# Mutational analysis of a nanobody modelled against toluene monooxygenase

The surface covered by this nanobody is a patch of strands and adjoining loops on toluene monooxygenase from Pseudonocardiaceae, possibly a single domain of the enzyme. It mixes leucines and prolines with polar side chains and exposed backbone. All structures and binding outcomes described here are computed predictions, not measurements.

Target sequence: MTDVTHEPQLVPLNGIFADDYSQLLIPVMSDDTLAVVAEKIAHHSEGKRVRKRDKAKVVYHEGRKVPMHLTVAEAGIGPLDHVRVDYED

Starting nanobody sequence: EVQLVESGGGLVQPGGSLRLSCAASGRTDSINVLGWYRQAPGKGRELVAGIKRNSPTTGYADSVKGRFTISRDNAKNTLYLQMNSLRPEDTAVYYCAFGVYPTPGGRIRSYKYWGQGTLVTVSS

Numbering is sequential along each chain rather than following an antibody scheme. All mutations are in the binder. Each mutant is built from and compared with the current lead, initially the starting design.

## p.Gly50Asp and p.Thr58Val

This CDR2 pair is predicted to diminish binding sharply, leaving no reliable pose. Binder Gly50 lies against target Leu25 and Leu80, where a charge would probably be poorly accommodated. Binder Thr58 originally hydrogen-bonds through backbone to target Asn14; valine's contribution cannot be separated.

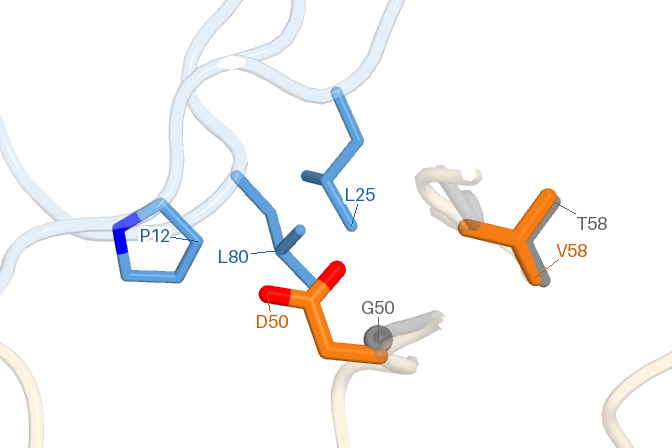
The p.Gly50Asp and p.Thr58Val mutant overlaid on the earlier pose near target Pro12, Leu25 and Leu80, with old side chains gray, new ones orange and target residues blue. Here and below, any dashes link polar atoms that lie close in one sampled model; the text counts only contacts that most of the models share.

## p.Gly59Trp and p.Ile108Lys

Predicted binding falls steeply, and the complex cannot be modelled with confidence. Binder Gly59 in CDR2 grazes target Asn14 and Leu25, perhaps leaving no room for tryptophan. In CDR3, lysine replaces a hydrophobic side chain resting on target Ser30 and Ala73.

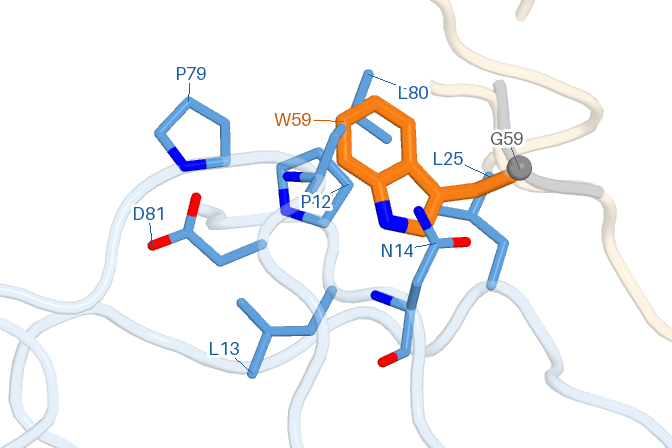
Binder p.Gly59Trp overlaid on the earlier pose near target Asn14 and Leu25.

## p.Lys52Ala and p.Pro104Tyr

The mutant is predicted to diminish binding greatly and finds no dependable placement. Alanine removes a side chain that leans on target Leu80 and forms a salt bridge with Asp81. Tyrosine enlarges a CDR3 position near target Gly76. Either could be responsible.

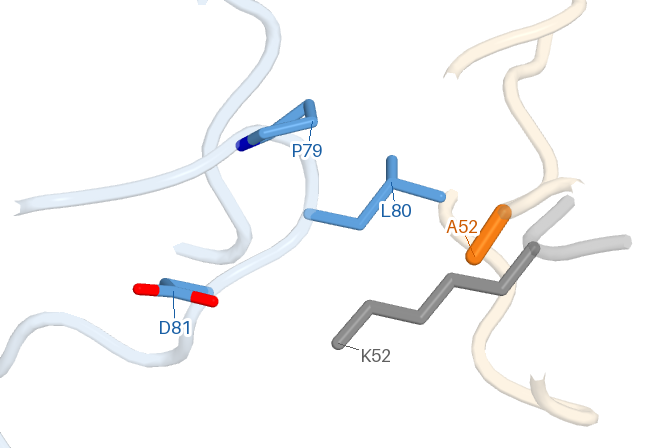
Binder p.Lys52Ala beside target Pro79, Leu80 and Asp81.

## p.Gly59Glu and p.Ile108Leu

A large loss of binding is predicted, with no credible pose. Leucine preserves the hydrophobic character facing target Ser30 and Ala73, so the likelier culprit is glutamate, which introduces bulk and charge beside target Leu25.

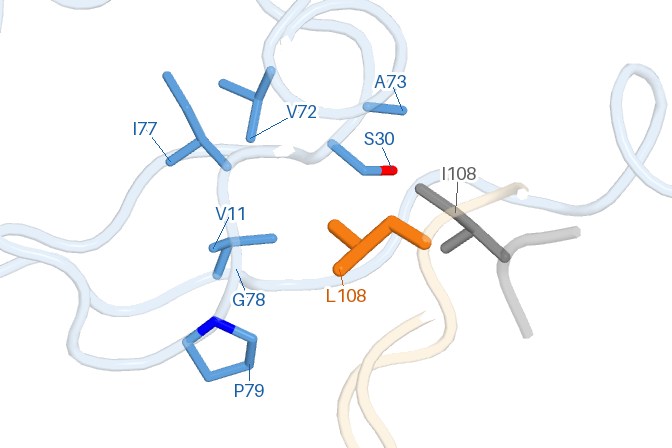
Binder p.Ile108Leu near target Val11, Ser30 and Ala73.

## p.Ile51Phe and p.Tyr101Leu

These mutations are predicted to diminish binding severely, and the pose becomes uncertain. Binder Tyr101 in CDR3 covers target Val11 and Pro79 and hydrogen-bonds to the Leu10 backbone; leucine has neither its ring nor its hydroxyl. Phenylalanine also adds bulk where binder Ile51 skims target Leu80.

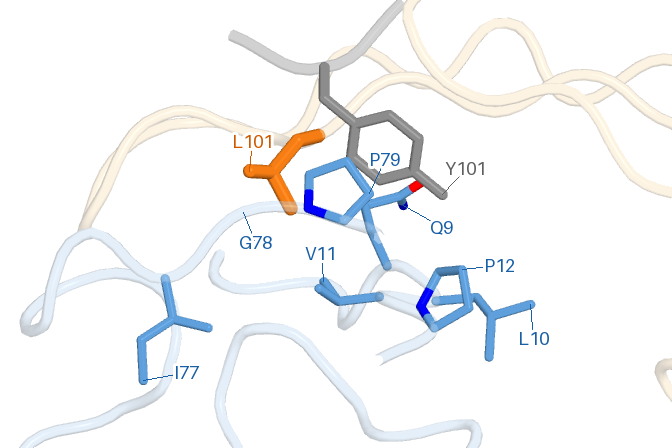
Binder p.Tyr101Leu among target Leu10, Val11 and Pro79.

## p.Gly106Pro and p.Ile108Leu

Together these are predicted to boost binding, and the mutant becomes the current lead. Binder Pro106 brushes target Ala73 and Glu74, where glycine has no stable contact. Leu108 retains only a light touch on target Ser30, while binder Ser110 gains a hydrogen bond to target Gln9. Proline may stiffen CDR3 favorably. Leucine's acceptance here also strengthens the suspicion against Glu59.

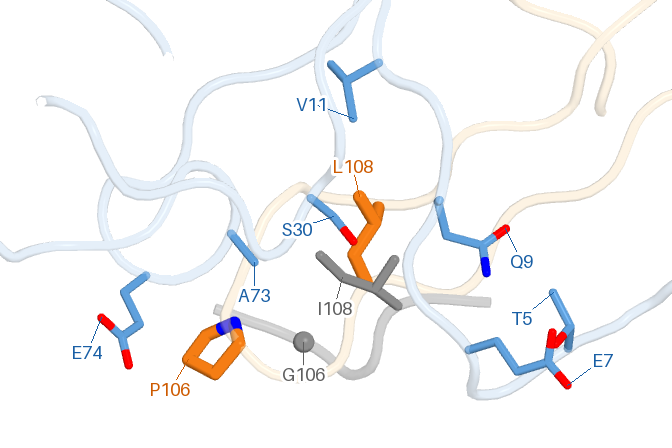
Binder p.Ile108Leu and p.Gly106Pro near target Ser30, Ala73 and Glu74.

## p.Gly50Trp and p.Lys52Tyr

Modelled binding drops heavily, without a trustworthy pose. Two aromatic rings now occupy positions beside target Leu80, plausibly crowding the interface, and tyrosine cannot maintain the salt bridge to target Asp81.

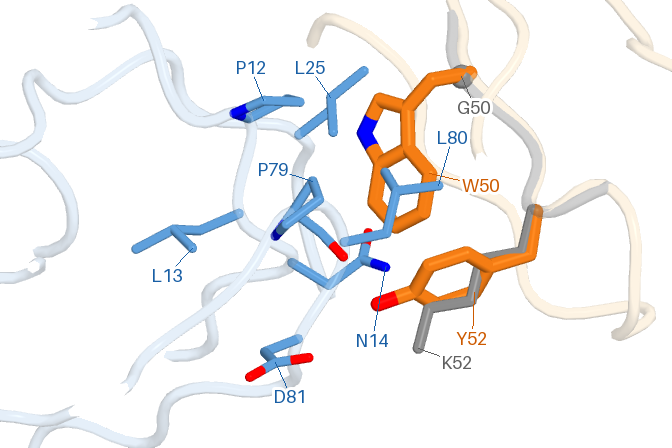
Binder p.Lys52Tyr and p.Gly50Trp overlaid on the earlier pose near target Leu25, Leu80 and Asp81.

## p.Leu108Phe and p.Tyr113Gly

This CDR3 combination is predicted to diminish binding. Binder Phe108 rests on target Ala73 instead of grazing Ser30, and glycine gives up tyrosine's contact with target Met1. The pose shifts, breaking the hydrogen bonds from binder Tyr101 and Ser110 to target Leu10 and Gln9, which may outweigh the new packing.

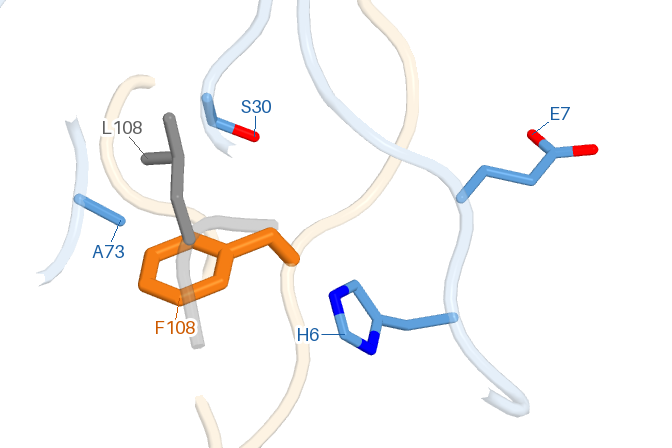
Binder p.Leu108Phe near target Ser30 and Ala73, with the old binder overlaid on the new pose.

## p.Pro104His and p.Lys112His

Predicted binding is essentially unchanged, so the current lead stands. Histidine loses the contact of binder Pro104 with target Gly76, suggesting that it is dispensable. Neither residue at binder position 112 engages the target steadily.

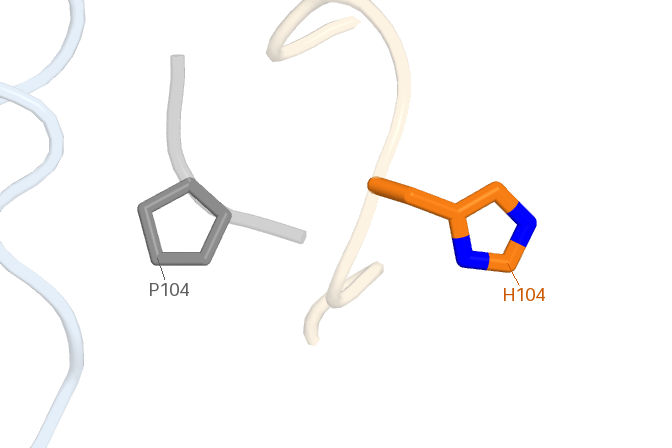
Binder p.Pro104His, with the old binder overlaid on the new pose and no target residue near enough to draw.

## p.Gly50Val and p.Tyr111Leu

The pair is predicted to diminish binding markedly. Binder Val50 reaches target Pro12 and Leu80, but framework Leu47 loses target Pro12 and Pro27, and CDR1 Val33 loses Leu80. Even a modest side chain thus seems to displace its neighbors. Leu111 also forfeits tyrosine's faint contact with target Met1 and Thr2.

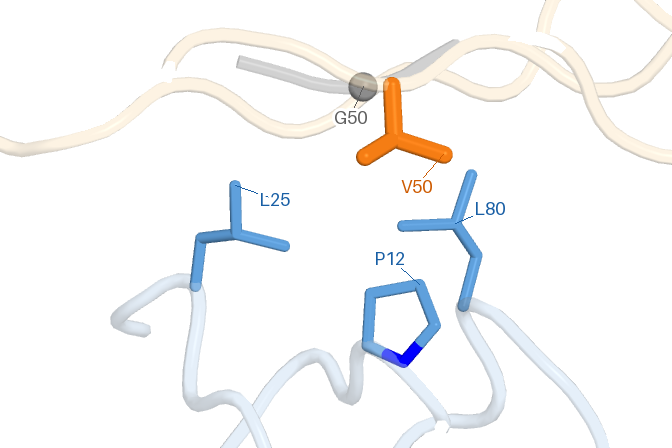
Binder p.Gly50Val among target Pro12, Leu25 and Leu80.

## p.Pro102Val and p.Pro104Gly

Replacing these CDR3 prolines is predicted to boost binding, and both mutations are carried forward. Neither new residue holds a steady contact, and the one with target Gly76 disappears. However, binder Tyr101 now meets target Pro12, and Leu108 meets target Val11. A freer backbone may let these hydrophobic groups settle.

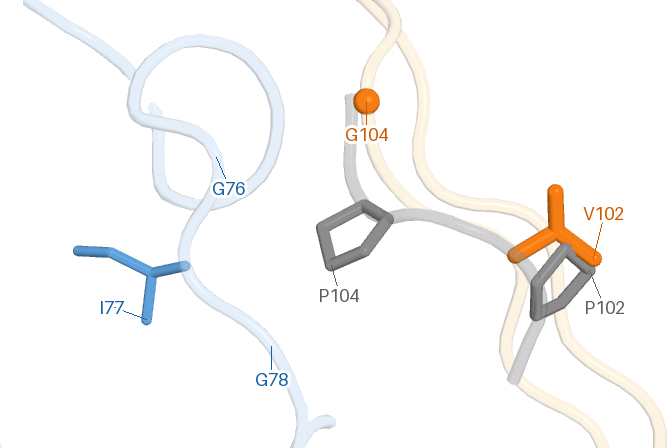
Binder p.Pro104Gly and p.Pro102Val near target Gly76, Ile77 and Gly78.

## p.Arg109Ser and p.Ser110Val

Here the predicted loss of binding is large. Binder position 109 remains in slight contact with target Gln9, but Val110, lacking a hydroxyl, exchanges serine's hydrogen bond to Gln9 for contact with target Pro79. Binder Tyr101 loses both target Pro12 and its bond to Leu10. New packing elsewhere apparently fails to compensate.

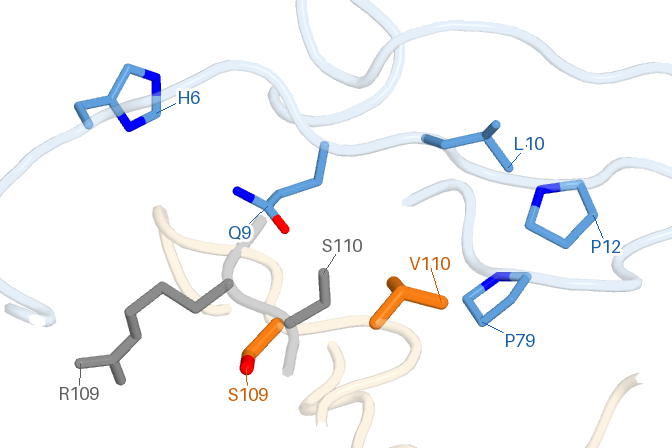
Binder p.Ser110Val and p.Arg109Ser near target Gln9, Leu10 and Pro79.

## p.Lys52Ser and p.Thr58Lys

This mutant is predicted to boost binding and takes over as the current lead. Binder Ser52 only skims target Leu80, abandoning the Asp81 salt bridge. Lys58 lies lightly against target Asn14 and Gln23, without the former backbone hydrogen bond. The contacts do not explain the gain, but both polar interactions appear expendable.

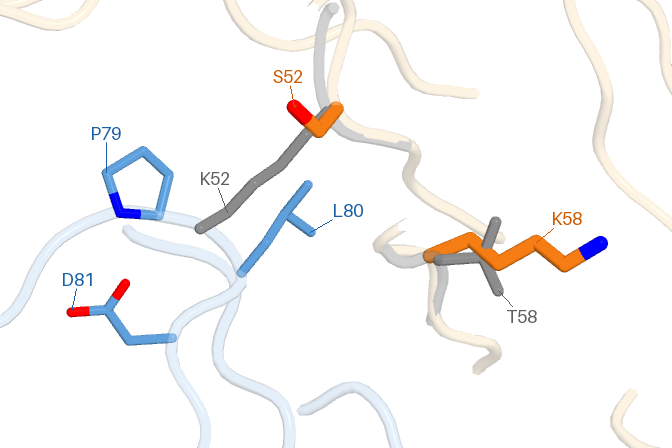
The p.Lys52Ser and p.Thr58Lys mutant near target Pro79, Leu80 and Asp81.

## p.Thr103Arg and p.Arg109Glu

These CDR3 changes are predicted to diminish binding. Where threonine grazes target Gly78 and Pro79, binder Arg103 bonds to the target Gly76 backbone and forms a salt bridge with Asp81. Glu109 trades arginine's packing against target Thr5 for a slight touch on Gln9. Binder Tyr101 again loses target Leu10 and Pro12, and Val33 loses Leu80, so the new bonds may come at the expense of central contacts.

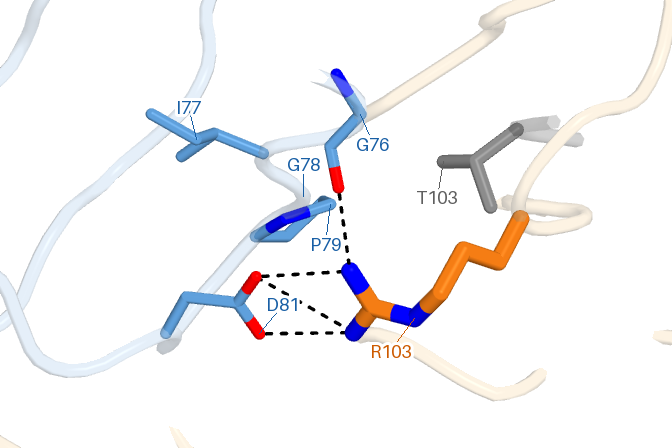
Binder p.Thr103Arg near target Gly76, Pro79 and Asp81.

## p.Gly59Leu and p.Arg109Thr

Binding is predicted to weaken drastically, with no convincing pose. Threonine shortens the side chain that reaches target Thr5. Leucine may crowd target Asn14 and Leu25, disturbing the backbone hydrogen bonding between neighboring binder Tyr60 and Leu25.

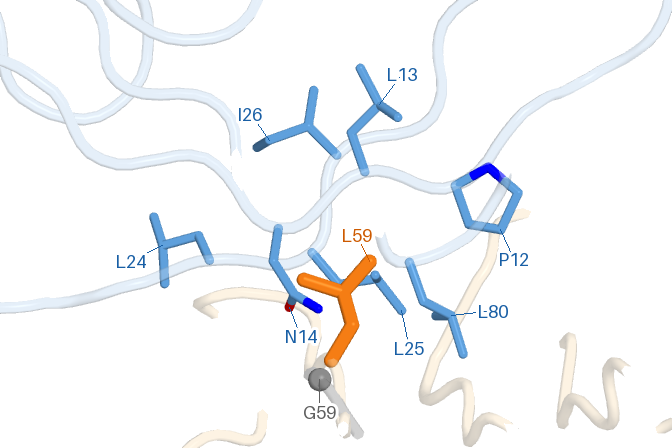
Binder p.Gly59Leu overlaid on the earlier pose near target Asn14 and Leu25.

## p.Val33Trp and p.Gly50Leu

This pair is predicted to diminish binding profoundly, leaving the pose unresolved. Binder Val33 already fits against target Pro79 and Leu80, with Gly50 close to Leu25 and Leu80. Enlarging both probably overfills the space.

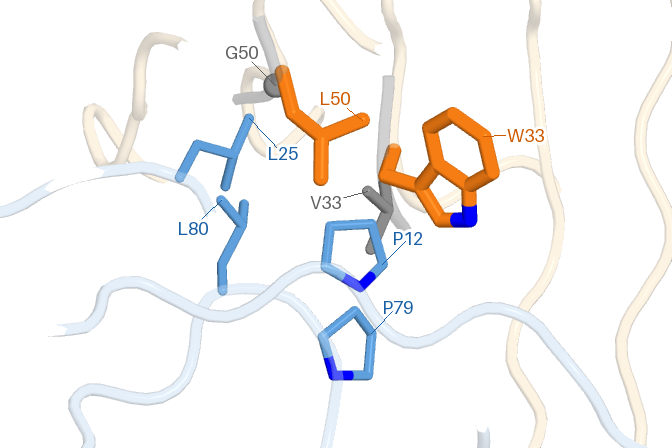
Binder p.Gly50Leu and p.Val33Trp among target Pro12, Leu25, Pro79 and Leu80.

## The final design and the target's preferences

The best design combines p.Lys52Ser, p.Thr58Lys, p.Pro102Val, p.Pro104Gly, p.Gly106Pro and p.Ile108Leu. Its interface is confidently modelled, and it is predicted to bind far better than the starting nanobody.

Final sequence: EVQLVESGGGLVQPGGSLRLSCAASGRTDSINVLGWYRQAPGKGRELVAGISRNSPTKGYADSVKGRFTISRDNAKNTLYLQMNSLRPEDTAVYYCAFGVYVTGGPRLRSYKYWGQGTLVTVSS

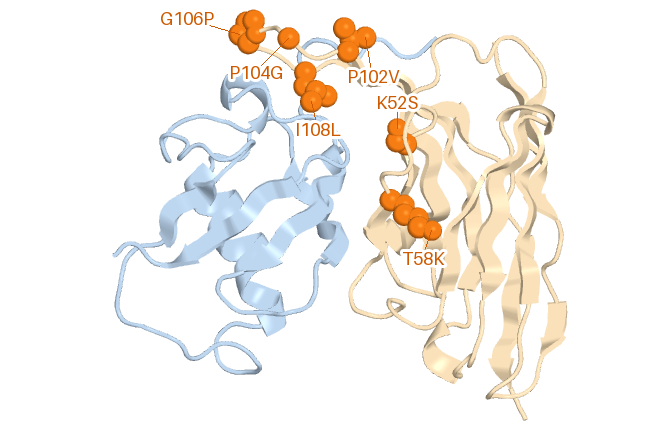
The final complex, with the target pale blue, the binder pale orange and side chains differing from the start as orange spheres.

The predictions favor medium-sized hydrophobic binder residues: Val33 against target Pro79 and Leu80, Leu47 against Pro12, Leu25 and Pro27, and Leu108 against Gln9 and Val11. Binder Tyr101 supplies a ring for target Pro12 and Pro79 and a hydrogen bond to the Leu10 backbone.

Along the target strand, binder Tyr60 pairs backbone to backbone with Leu25, Asp62 rests on Leu24, and Lys65 bonds to the Gln23 backbone. Near the target's N-terminus, the models favor hydrogen-bonding side chains, binder Ser110 for Gln9 and Arg107 for His6, with the long Arg109 reaching Thr5.

Although mutations were only tested in pairs, the predictions argue for keeping glycine at binder positions 50 and 59, since every replacement accompanies a large computed loss. They favor adjusting the CDR3 backbone while preserving the Tyr101 hydrogen bond, and disfavor added bulk around target Leu25 and Leu80 or pursuing a salt bridge to Asp81 at the cost of the central contacts.